Q: The target is a bacterial rubredoxin-like domain-containing protein: MDNKFRCKVCGYNYGDYVWGEDGKTPSFEICPCCGTTFGHEDVTIEGIQKKRRDWISGGGKWFVEKERPSNWTMEKQLNEAGIEI

The starting nanobody, numbered sequentially along its chain, is: QVQLVESGGGLVQPGGSLRLSCAASGSISSLNAMGWYRQAPGKQRELVAHIISDGRTYYADSVKGRFTISRDNAKNTVYLQMNSLKPEDTAVYYCNERPIPTTVEERRNRAKYQSWGQGTQVTVSS

In silico complex, binder last:
């Protein structure tokens, strides 16, 4: 099921709409995990894939480190979001 | 608290141009978005354009290629250059400022920190 609360790039559960209730109205907020601005890097499939590759190759670092859950792993998050790498 | 002062609205013929300004003052976050929404009679308010303090921009499809948003961070002022105006651009234009939340706590409280201008009327009439 498509989860409208998840960052399209890294699968982080933002806990609120990232692209609006209609899926067409970006929030322009920033994913604390991968640093994607909803409405900028994630507009096209190509943009999503590029941002994801850059984030993974940089080690999956958090944009806001203090927001990272203590038992977090990149693999678990991607799997929960249904994102294949 | 942030205060916003809009200016530059008015009456213009189709095909004409206007430039809106919005000056922000008060406790302005270093990472914020400023921009313009508009509301025509009987319609919902819609986002027109915004610019992030790091320079990234967004435009609604209905205005791409005709409108340009810019900001002067030293003056905390944003501008909307509106070219090739059409009757359907007629609306009250509202300046908006909001900090970009970077934590769960900031996200939960985002409504407290958003600011709106009083609005400026733009009328495009043949």

A: All structures and binding effects discussed here come from prediction rather than measurement.

Q: With T to A at position 103 and R to D at position 110, does the nanobody still hold onto the target as well?

A: No, it is predicted to hold on less well, so the start remains the parent. In CDR3, T103 only grazes the target, while R110 forms salt bridges with target D16 and E29. The variant has no reliable pose. An aspartate may repel those acids, though neither mutation is tested alone.

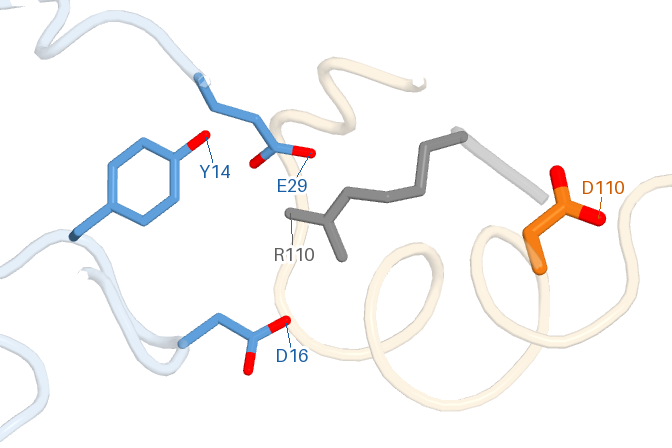
R to D at position 110 on the parent's pose, with the old side chain gray, the new orange, and target Y14, D16 and E29 blue. The close-ups each come from a single predicted structure, whose polar contacts are dashed; only those that persist from model to model count as bonds in the text.

Q: Would Y to F at position 58 plus P to I at position 101 bind better or worse?

A: Better, by prediction, and this becomes the parent. Lacking the hydroxyl, CDR2's F58 keeps target P26 and F28 and adds W19 and G39. CDR3's I101 still rests against target E29 and gains a backbone hydrogen bond with I30. Either mutation could be responsible.

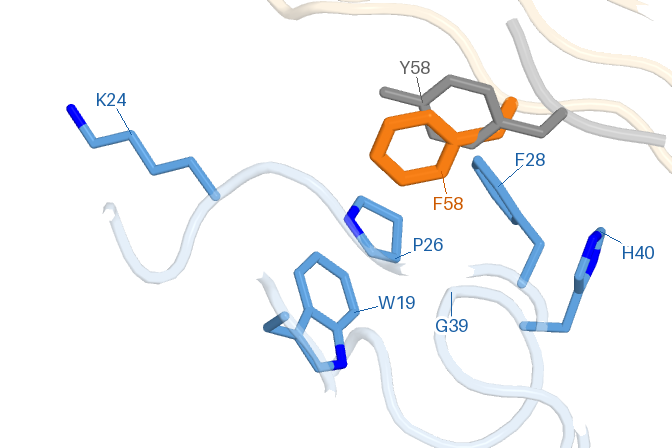
Y to F at position 58, with target W19, P26, F28 and G39.

Q: How does affinity change with T to S at position 57 and R to W at position 107?

A: Predicted affinity falls sharply, and both are dropped. CDR2's T57 only brushes target H40, but CDR3's R107 lies against target Y14 and hydrogen-bonds to it. Losing those bonds may matter, though no dependable pose shows it.

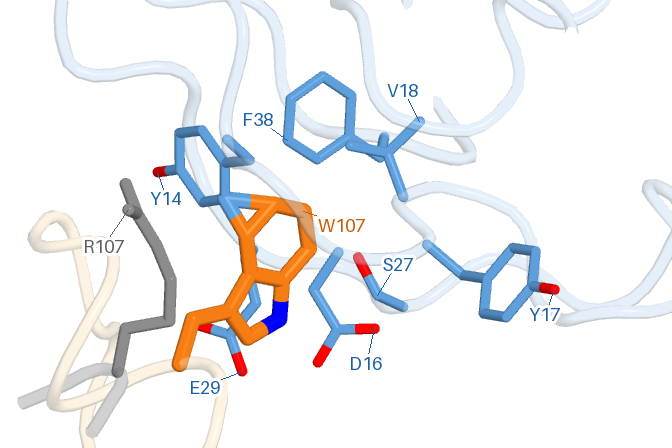
R to W at position 107, with target Y14, D16 and E29.

Q: What's the binding verdict on V to R at position 104?

A: Favorable: stronger predicted binding, and a new parent. This CDR3 residue keeps its backbone hydrogen bond to target E67 but stops packing against it. The contacts don't explain the gain, although a positive charge may suit that acidic neighbor.

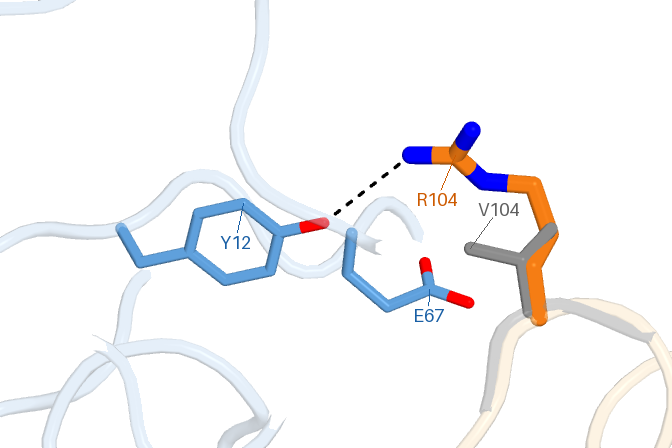
V to R at position 104, with target Y12 and E67.

Q: Is T to D at position 102 worth pursuing?

A: No, it is expected to bind worse. This CDR3 position adds target F63 and V64 to its contact with I30, while the binder's I100 loses I30. Placing a charge among hydrophobic side chains is probably costly.

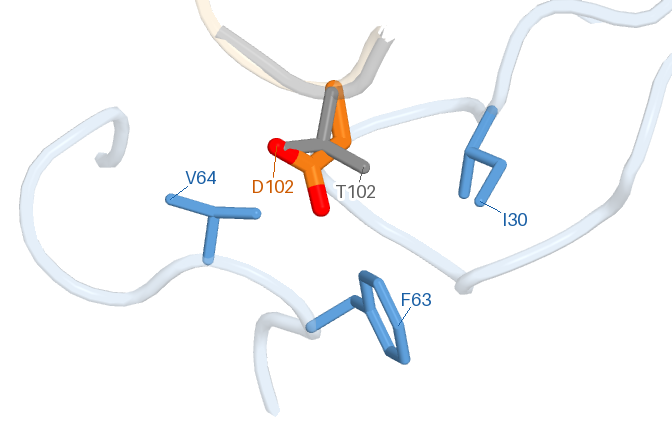
T to D at position 102, with target I30, F63 and V64.

Q: Briefly, how does F to I at position 58 change binding?

A: It severely erodes predicted binding, leaving no trustworthy pose. A smaller, branched side chain probably cannot replace a ring spanning target W19, P26, F28 and G39.

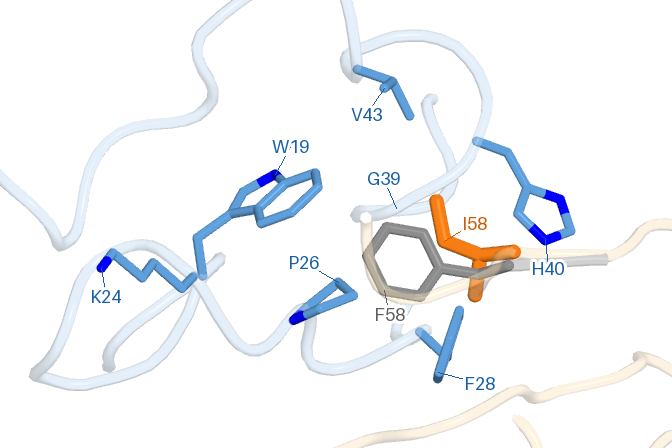
F to I at position 58, with target W19, P26, F28 and G39.

Q: Does the design hold on as well with I to F at position 101?

A: No, its modelled hold is far weaker. I101 meets target E29 and bonds to the I30 backbone. A bulky ring might disrupt that close approach, but the variant's pose is too uncertain to tell.

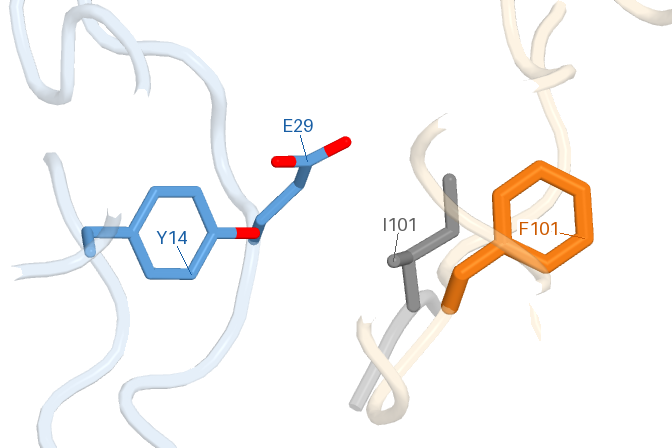
I to F at position 101, with target Y14 and E29.

Q: Would R to H at position 98 bind better or worse than the parent?

A: Neither; the prediction is about the same, so R98 stays in CDR3. Histidine loses the hydrogen bond to the target's S27 backbone and only skims S27 and F28, while binder F58 gains target V43. That bond seems dispensable here.

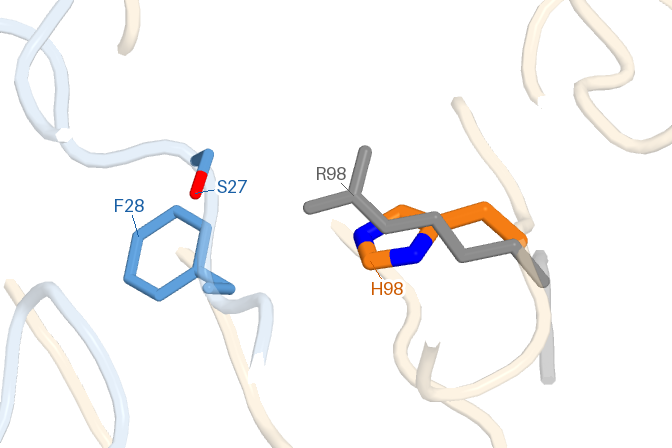
R to H at position 98, with target S27 and F28.

Q: Describe the affinity change from F to Y at position 58.

A: Predicted affinity falls. Tyrosine keeps target W19, P26 and F28 but loses G39, and the binder's framework L47 loses target T25. This reversal isolates the hydroxyl, which seems ill suited to this largely nonpolar patch.

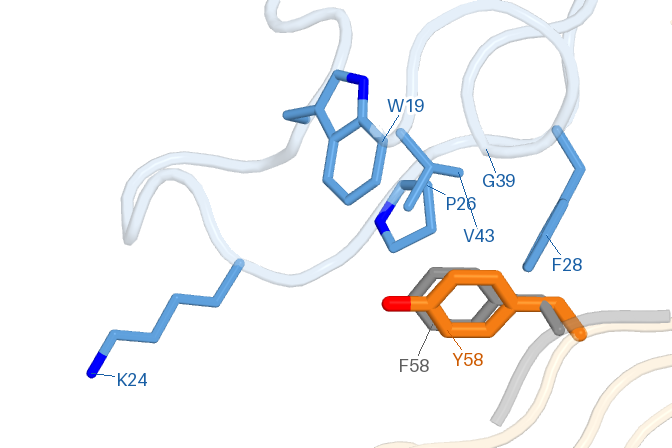
F to Y at position 58, with target W19, P26, F28 and G39.

Q: What's the verdict on R to Y at position 56?

A: Favorable: computed binding strengthens, and the mutation is kept. This CDR2 residue gives up a salt bridge with target E41 but stays against H40. Binder I52 and F58 gain target F28 and V43, respectively, so broader packing may outweigh the lost charge pair.

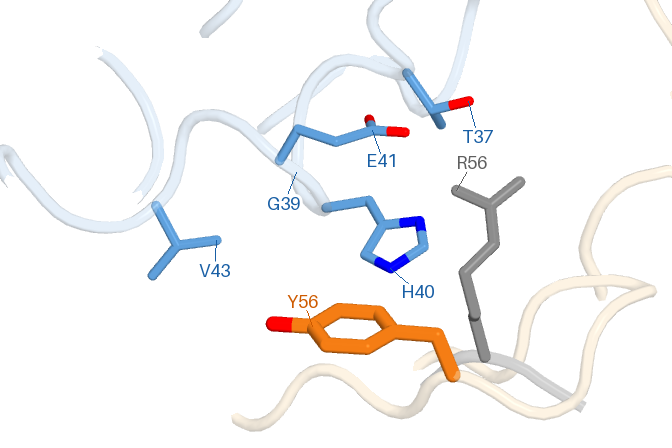
R to Y at position 56, with target H40, E41 and V43.

Q: Is Y to M at position 56 worth pursuing?

A: No, it is predicted to bind worse. Methionine still meets target H40, but binder I52 loses target F28. A rigid ring may support the surrounding packing better than a flexible chain.

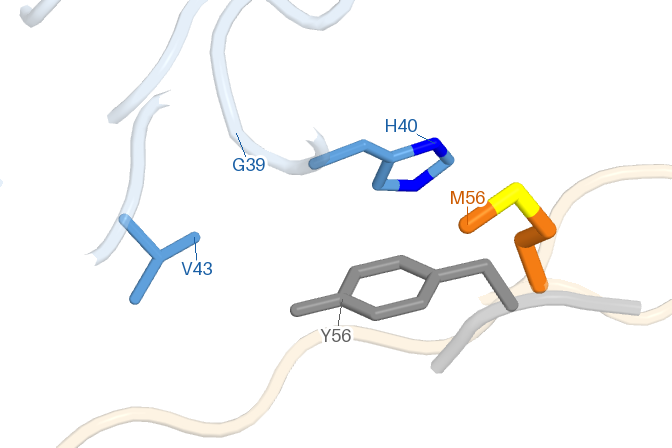
Y to M at position 56, with target G39, H40 and V43.

Q: What does I to G at position 101 do?

A: It erodes modelled binding, and the pose shifts. Packing against target E29 gives way to a backbone hydrogen bond with F28, and nearby CDR3 residues gain contacts. However, binder L47 and F58 both lose target F28, and F58 also loses P26. The new bonds apparently cannot repay that loss.

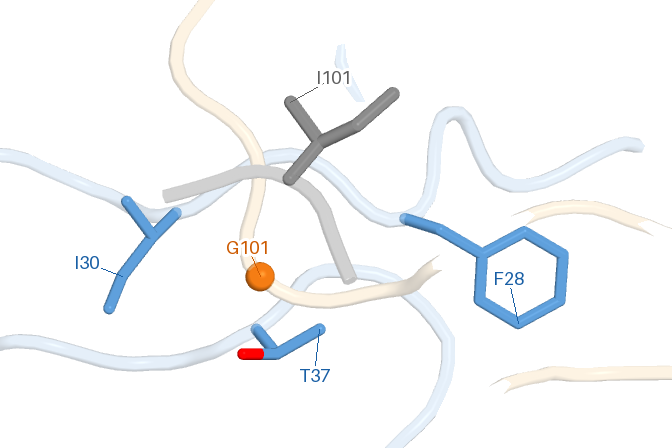
I to G at position 101, the parent laid onto the new pose, with target F28, I30 and T37.

Q: With Y to D at position 56, does the design hold on as well?

A: No, it is expected to hold on less well. Aspartate keeps the contact with target H40 and adds a hydrogen bond to it, and binder T103 gains target E67. These contacts don't account for the decline; the missing aromatic surface might.

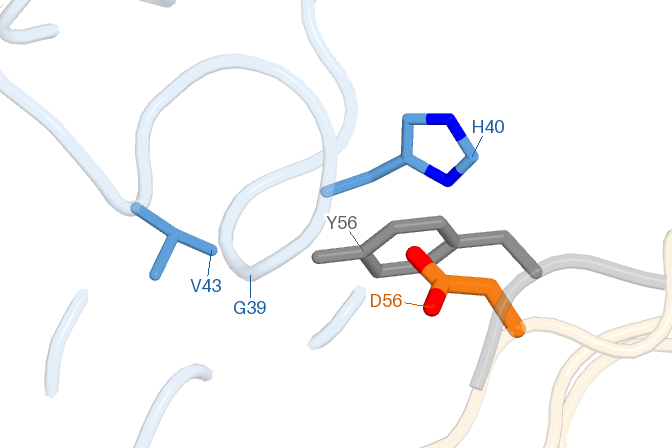
Y to D at position 56, with target G39, H40 and V43.

Q: Would F to L at position 58 bind better or worse?

A: Worse than the parent, by prediction. Leucine retains target P26, F28 and V43 but misses W19 and G39, and binder L47 loses target F28. Hydrophobicity alone seems insufficient without the ring's reach.

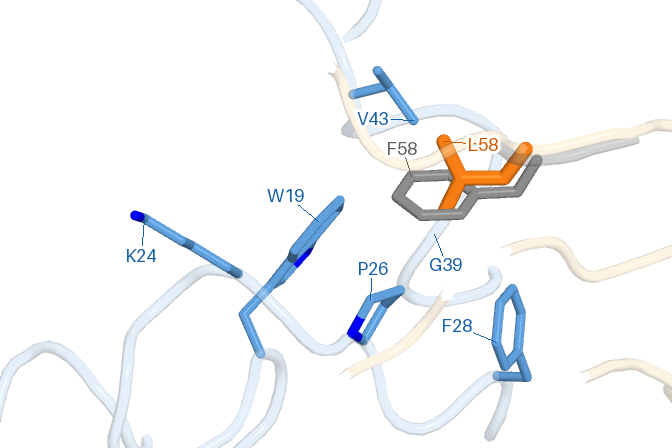
F to L at position 58, with target W19, P26, F28 and V43.

Q: Describe the affinity change from H to N at position 50, I to L at position 100 and R to F at position 107.

A: Predicted affinity rises greatly, making this the parent. CDR2's N50 stays against target F28. In CDR3, L100 trades a glancing touch on target I30 for packing against F63, and F107 keeps target Y14 while adding P32 and E67. Elsewhere, CDR1's N32 engages target I30 and T37, and binder R98 forms a salt bridge with target E29, although some contacts disappear, including binder R110's bridge to target D16. Better nonpolar fit may contribute, but no single mutation can take the credit.

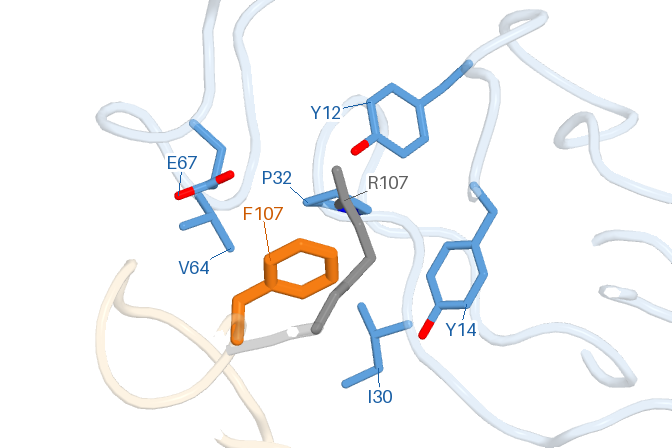
R to F at position 107, the earlier parent laid onto the new pose, with target Y14, P32 and E67.

Q: What's the verdict on N to I at position 50?

A: Unfavorable: much weaker predicted binding. Isoleucine still meets target F28, and binder Y56 gains a hydrogen bond to the target's G39 backbone, but binder L47 and F58 lose target P26 and V43, respectively. Branching near the backbone may disturb the fit, though these changes hardly explain so large a drop.

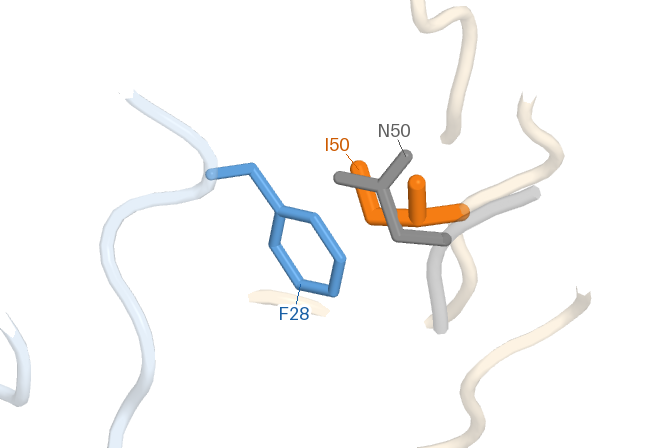
N to I at position 50, with target F28.

Q: Which design is best overall?

A: The one carrying N50, Y56, F58, L100, I101, R104 and F107. It has a confidently modelled interface and is predicted to bind far better than the start: QVQLVESGGGLVQPGGSLRLSCAASGSISSLNAMGWYRQAPGKQRELVANIISDGYTFYADSVKGRFTISRDNAKNTVYLQMNSLKPEDTAVYYCNERPLITTREEFRNRAKYQSWGQGTQVTVSS

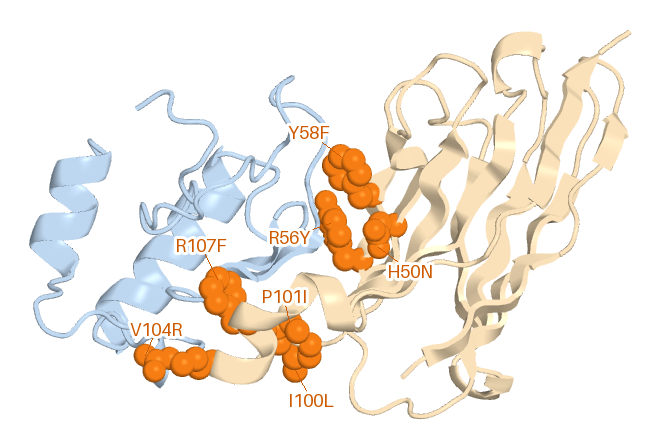
The final complex, with the target pale blue, the binder pale orange and side chains differing from the start as orange spheres.

Q: What does this target want from a binder?

A: The predictions favor close packing around target W19, P26 and F28, supplied by CDR2 and framework L47. At binder position 58, phenylalanine beats tyrosine, leucine and especially isoleucine. At 56, beside target H40, tyrosine beats arginine, methionine and aspartate. At 50, asparagine does far better than isoleucine.

In CDR3, they favor isoleucine over glycine or phenylalanine at 101, and arginine at 104, which ends up forming a salt bridge with target E67, as does binder R108. L100 against target F63 and F107 against target Y14 and P32 are supported only as a set with N50. The predictions discourage aspartate at 102 and, less certainly because each comes with another mutation, aspartate at 110 and tryptophan at 107.